A binder to this NADPH-dependent FMN reductase-like domain-containing protein from Alteromonadaceae faces a chemically mixed surface. The site consists of helices and an adjoining loop, where hydrophobic side chains lie among polar and charged ones. The problem is to cover the nonpolar surface while giving partners to the polar groups that lose their water. The binder here is a nanobody, and all structures and binding effects described are computed rather than measured.

Target sequence: MKVAVICGSQRKSSQTAKVGQYAVNHLTDLGHDTYFLDLAVHPLTNFDDSFWSEPSGTLQTQWQPISDELKSADALIVITPDWHGMVPSCLKNFFLYCGVKETANKPGLIIALSASTGGYLPVAELRISSSKNNRICWIPDHLIIRNVKACFNTPCPSEDKDDTYIQARFSHSLGLLLQYAVGLSGVRESAVADYKTYPFGM

Starting nanobody: QVQLQESGGGLVQAGGSLRLSCTTSGFDISKHFYSWFRQAPGEEREFVGRIDNYFGLTRYADSVKGRFTISRDNAKNTFYLQMNSLKTEDTAVYYCAALDSRDRDFYWGQGTQVTVSS

Numbering runs sequentially along each chain and follows no antibody scheme. Each round alters the template, meaning the best design so far, and is judged against it.

## Round 1: positions 54 and 55

Two CDR2 substitutions come together, tyrosine 54 to glutamine and phenylalanine 55 to methionine. The tyrosine rests on target Gly175, and the phenylalanine on target Leu30, Ser171, Leu174, Gly175 and Leu178. Relative to the template, the pair makes the predicted interaction neither stronger nor weaker, and is not kept. Gln54 hydrogen-bonds to target His172, but Met55 retains only Leu30 and Gly175, and binder His32 loses its packing. Gains and losses may cancel.

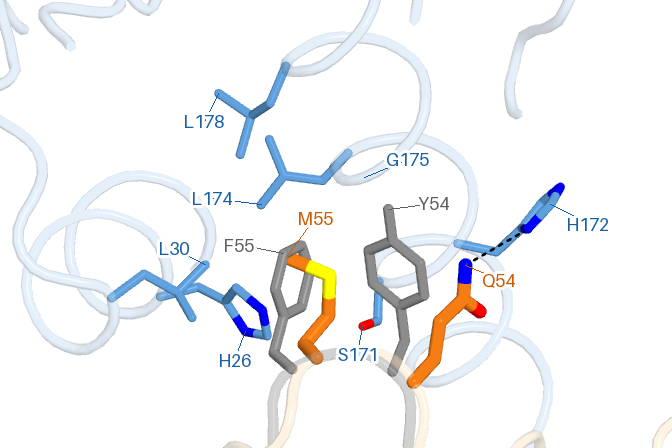
Tyrosine 54 to glutamine and phenylalanine 55 to methionine near target Leu30, His172 and Gly175, with old side chains gray, new ones orange and target residues blue. The close-ups each come from a single predicted structure, whose polar contacts are dashed; some don't hold up in repeat predictions, and the text doesn't count them.

## Round 2: position 54

Changing tyrosine 54 to valine removes the ring that lies against target Gly175. The model suggests that this leaves affinity higher than before, and the variant becomes the template. Val54 meets target Ser171, so a compact nonpolar group may fit this helix more comfortably.

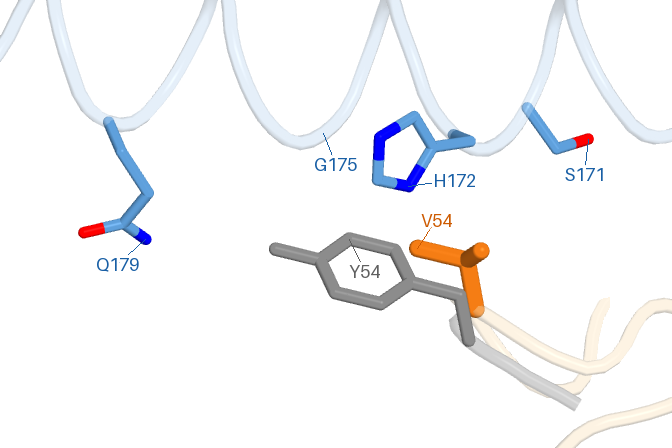
Tyrosine 54 to valine near target Ser171, His172 and Gly175.

## Round 3: position 106

In CDR3, phenylalanine 106 to histidine replaces a ring touching target Glu159, Lys161 and Thr164. Predicted binding is diminished, and the template stands. His106 keeps the latter two contacts but loses Glu159, perhaps because the smaller, more polar ring covers this surface less well.

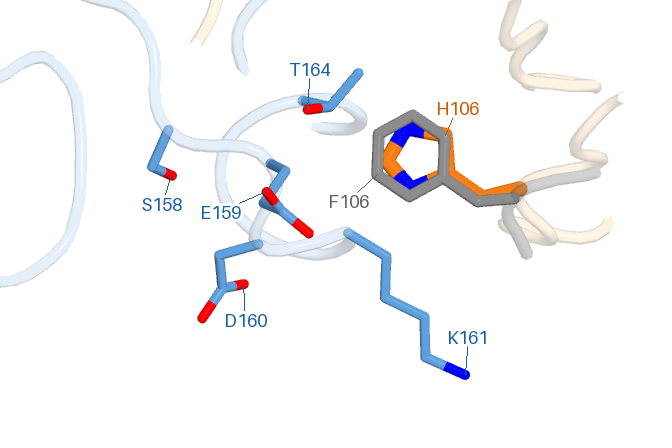
Phenylalanine 106 to histidine near target Glu159, Lys161 and Thr164.

## Round 4: position 50

Arginine 50 to leucine alters a CDR2 residue that hydrogen-bonds to target Gln167. The substitution makes the modelled interaction weaker. Leu50 lies against target Pro157, but its hydrocarbon side chain cannot supply the hydrogen bond, which probably accounts for the loss.

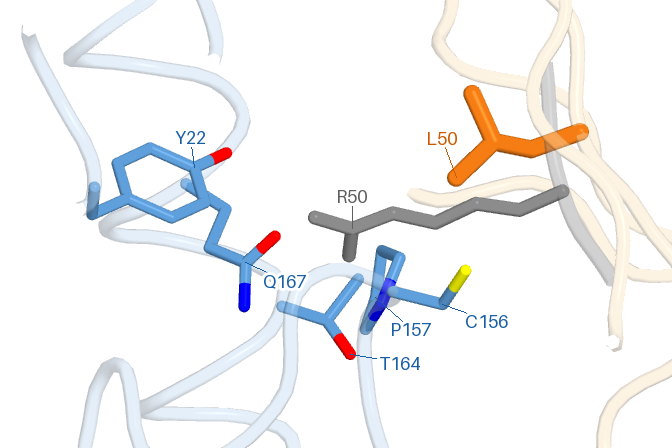
Arginine 50 to leucine near target Pro157 and Gln167.

## Round 5: positions 53 and 101

Asparagine 53 to valine in CDR2 accompanies serine 101 to methionine in CDR3. The asparagine has no persistent target contact, and the serine only grazes target Tyr165. The model puts affinity far higher than before, and both substitutions enter the template.

Met101 extends over target Tyr165, Ala168 and Arg169, while Val53 still lacks a stable partner. Binder His32 also gains a hydrogen bond to target Ser171. Burial of the long, flexible methionine is a plausible cause, although neither substitution is tested alone.

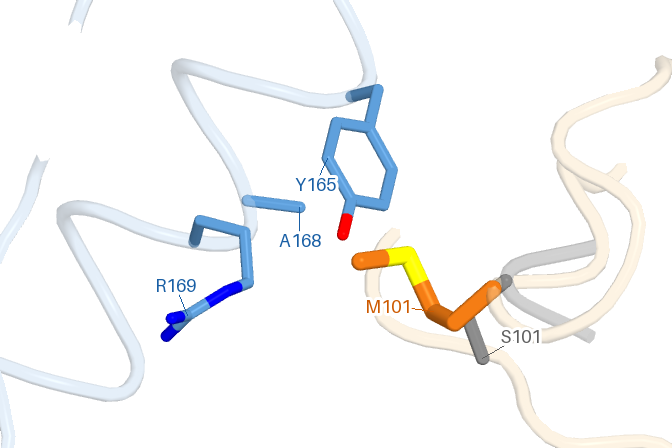
Serine 101 to methionine near target Tyr165, Ala168 and Arg169.

## Round 6: position 99

Leucine 99 to phenylalanine enlarges a CDR3 side chain seated on target Lys161, Thr164 and Tyr165. Computed binding is enhanced, and Phe99 is carried forward. Its partners are unchanged, so their identity does not explain the gain; the broader ring may fill the space between them more completely.

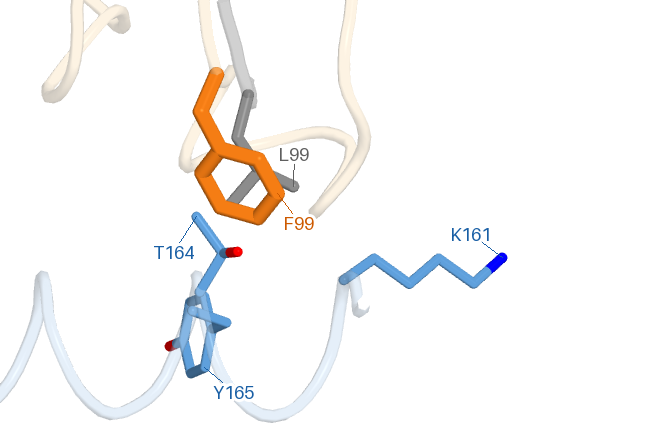
Leucine 99 to phenylalanine near target Lys161, Thr164 and Tyr165.

## Round 7: position 55

Phenylalanine 55 to tryptophan enlarges the ring in the patch around target Leu30, Leu174 and Leu178. Relative to the template, the predicted interaction is weaker. Trp55 keeps the leucine contacts and hydrogen-bonds to target Ser171, but binder Val54 loses its packing on that serine. Crowding by the indole may outweigh the added hydrogen bonds.

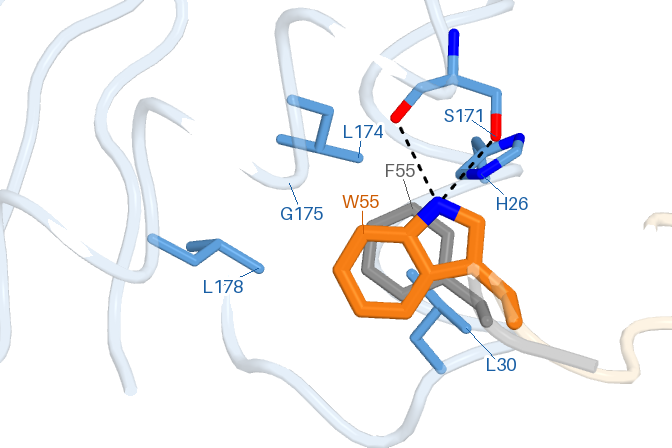
Phenylalanine 55 to tryptophan near target Leu30, Ser171, Leu174 and Leu178.

## Round 8: position 54

Valine 54 to tyrosine restores the starting residue in place of one touching target Ser171. The model suggests that this leaves affinity lower than before. The ring now lies on target His172, apparently a poorer arrangement, in agreement with round 2.

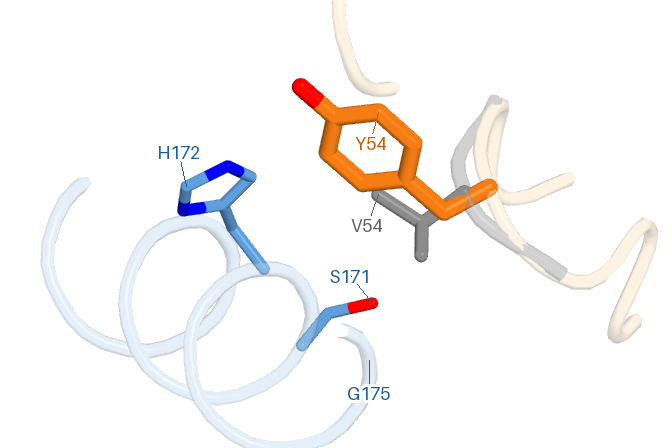
Valine 54 to tyrosine near target Ser171 and His172.

## Round 9: position 54

Valine 54 to aspartate brings a negative charge to the same contact with target Ser171. Predicted binding is greatly diminished. Asp54 scarcely reaches target Ser171 and His172, and binder Phe55 loses target Leu174. The carboxylate probably pays for partial desolvation without gaining a good partner.

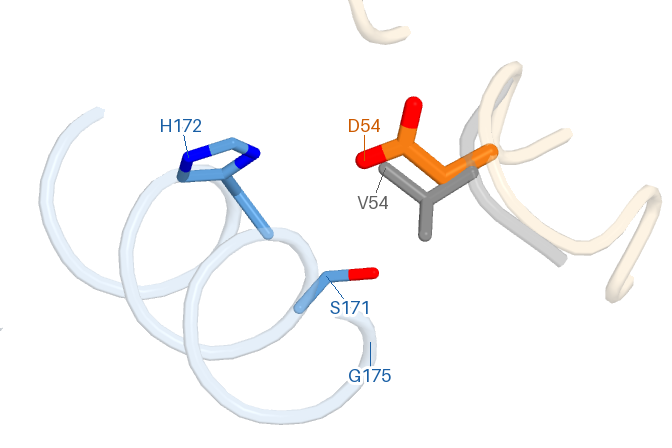
Valine 54 to aspartate near target Ser171 and His172.

## Round 10: position 52

Aspartate 52 to glutamate lengthens a CDR2 side chain that hydrogen-bonds to target Ser171. This makes the computed interaction weaker. The bond disappears, as does that between binder Arg50 and target Gln167. Since the charge is conserved, the likely cause is a misplaced carboxylate in this loop context.

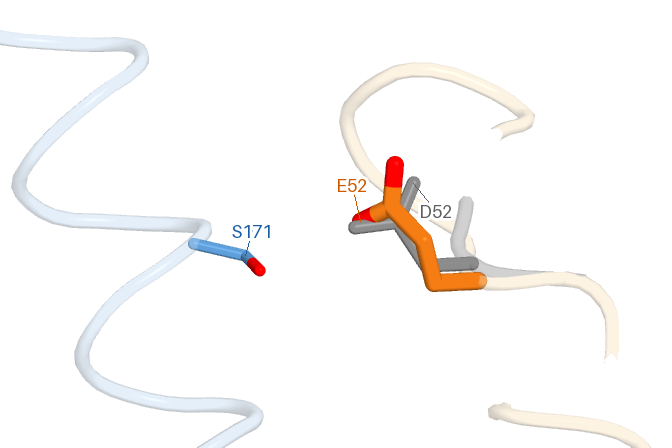
Aspartate 52 to glutamate near target Ser171.

## Round 11: position 99

Phenylalanine 99 to serine exchanges the ring on target Lys161, Thr164 and Tyr165 for a small polar group. Modelled affinity is far lower than before. No reliable bound arrangement emerges, so new contacts cannot be described, though lost nonpolar packing is a reasonable inference.

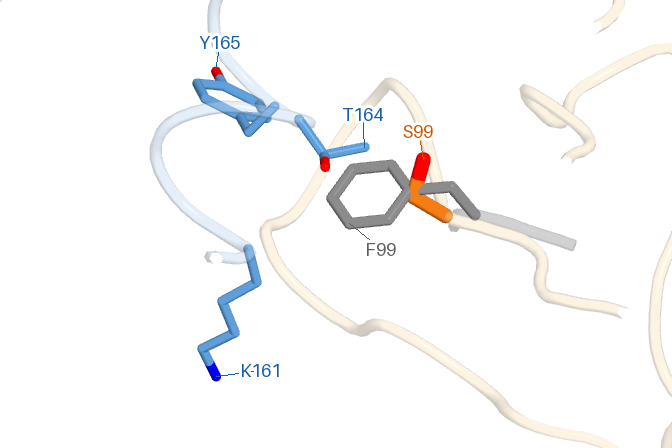
Phenylalanine 99 to serine, shown with target Lys161, Thr164 and Tyr165.

## Round 12: positions 31 and 52

Lysine 31 to glycine in CDR1 is combined with aspartate 52 to glutamate. The lysine has no lasting target contact, whereas the aspartate bonds to target Ser171. Predicted binding is roughly preserved, and the template stays. Unlike in round 10, Glu52 makes the hydrogen bond. Glycine may let the neighboring loops accommodate the longer side chain, an indirect effect since Gly31 has no steady target partner.

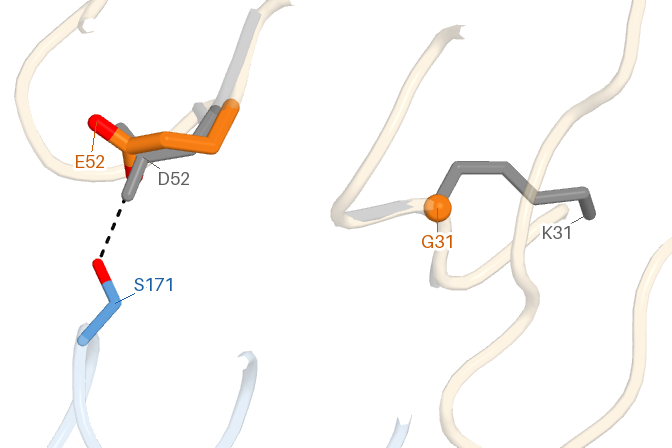
Lysine 31 to glycine and aspartate 52 to glutamate, shown with target Ser171.

## Round 13: position 54

Valine 54 to isoleucine adds one carbon to the side chain on target Ser171. The predicted interaction is neither stronger nor weaker, so valine remains. Ile54 rests on target His172 instead. Both residues are nonpolar and branched at the beta carbon, which may matter more than the exact partner.

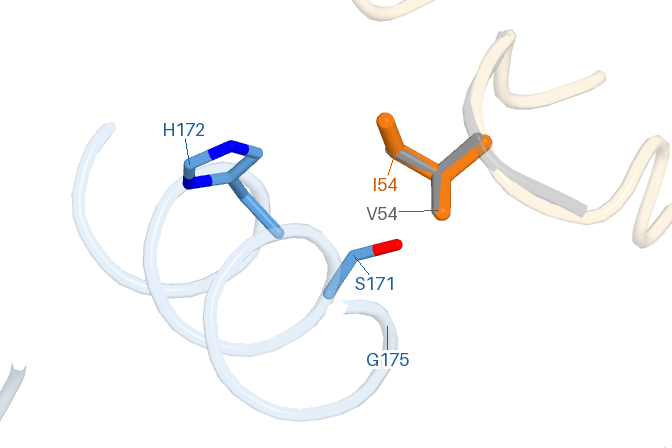
Valine 54 to isoleucine near target Ser171 and His172.

## Round 14: position 54

Valine 54 to glutamine places a longer, neutral polar group at the contact with target Ser171. The model suggests lower affinity than before. Gln54 only brushes target Ser171 and Gly175. A new hydrogen bond from binder Arg59 to the backbone of target Pro155 apparently fails to repay the lost packing.

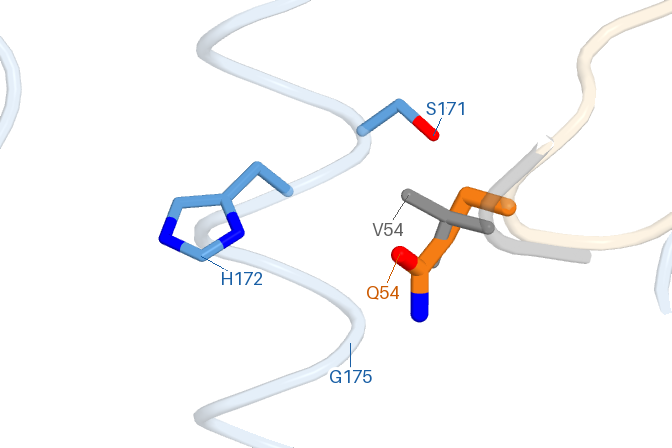
Valine 54 to glutamine near target Ser171 and Gly175.

## Round 15: position 32

Histidine 32 to tyrosine changes a CDR1 residue lying against target Ala168. Computed binding is diminished. Tyr32 finds no stable contact, and binder Phe33 loses target Gln167, suggesting that the larger ring fits poorly and disturbs its neighbor.

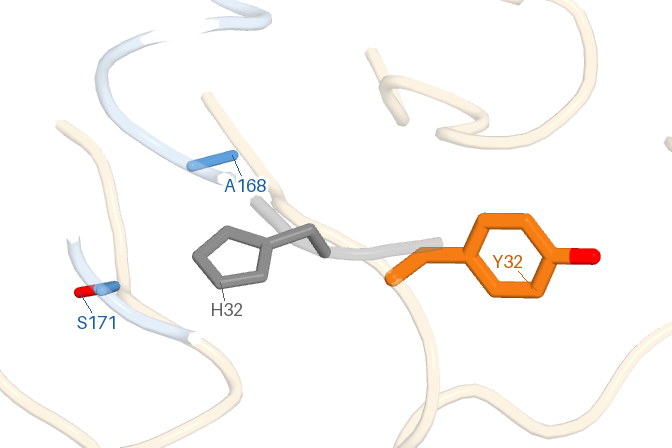
Histidine 32 to tyrosine near target Ala168 and Ser171.

## Round 16: positions 99 and 105

Phenylalanine 99 to aspartate is paired with aspartate 105 to glutamine in CDR3. The ring covers target Lys161, Thr164 and Tyr165, while binder Asp105 forms a salt bridge with that lysine. Together they make the predicted interaction far weaker, and the complex is too uncertain to assign contacts. Round 11 suggests that losing the ring could suffice, but the share due to the salt bridge is unknown.

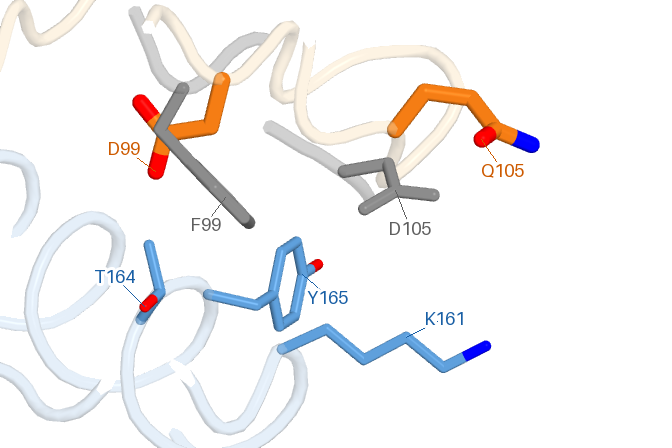
Phenylalanine 99 to aspartate and aspartate 105 to glutamine, shown with target Lys161, Thr164 and Tyr165.

## Round 17: position 101

Methionine 101 to phenylalanine replaces the chain spanning target Tyr165, Ala168 and Arg169. The model leaves affinity lower than before. Phe101 touches the same residues, so the contacts offer little explanation; a rigid ring may follow this surface less closely than methionine does.

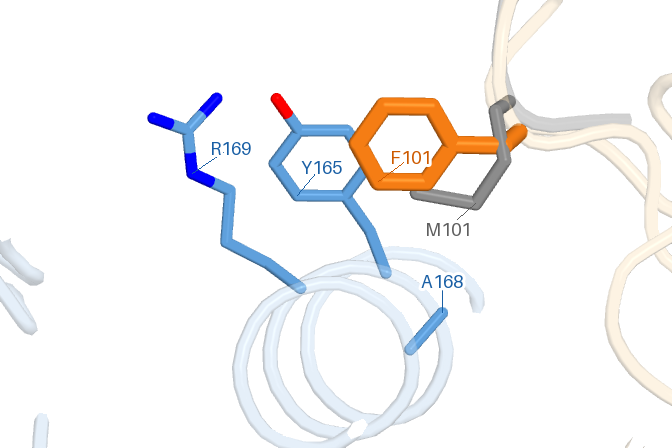
Methionine 101 to phenylalanine near target Tyr165, Ala168 and Arg169.

## What the target asks of a binder

The best design is the template from round 6, predicted to bind far better than the start. It carries asparagine 53 to valine, tyrosine 54 to valine, leucine 99 to phenylalanine and serine 101 to methionine.

Final nanobody: QVQLQESGGGLVQAGGSLRLSCTTSGFDISKHFYSWFRQAPGEEREFVGRIDVVFGLTRYADSVKGRFTISRDNAKNTFYLQMNSLKTEDTAVYYCAAFDMRDRDFYWGQGTQVTVSS

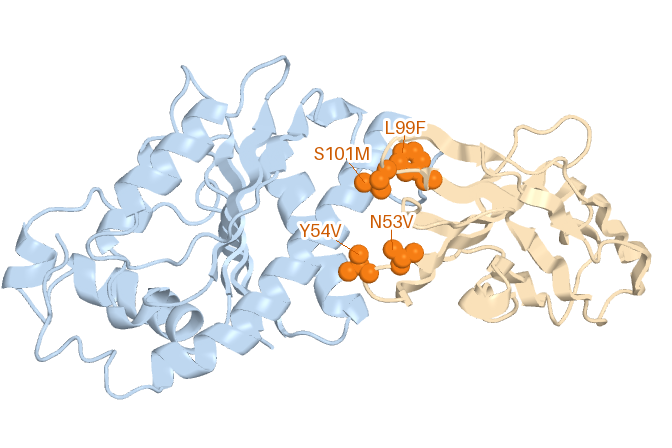
The final complex, with the target pale blue, the binder pale orange and side chains that differ from the start as orange spheres.

The predictions favor nonpolar side chains matched in shape to the target helices. In CDR3, these are phenylalanine at 99 against target Lys161, Thr164 and Tyr165, flexible methionine at 101 beside target Ala168, and phenylalanine at 106 reaching target Glu159. In CDR2, they are phenylalanine at 55 on the target's leucine patch and valine or isoleucine at 54.

Around this packing, the predictions favor well-placed polar partners: binder Arg50 for target Gln167 and binder Asp52 for target Ser171, with glutamate at 52 tolerated only alongside glycine at 31. Binder Arg45, Arg59 and Asp105 form modelled salt bridges with target Glu159, Asp29 and Lys161, respectively, though none is varied alone.

The largest predicted penalties accompany a small polar residue at 99 or aspartate at 54. Tyrosine or glutamine at 54, leucine at 50, histidine at 106 and added aromatic bulk at 32, 55 or 101 are also disfavored.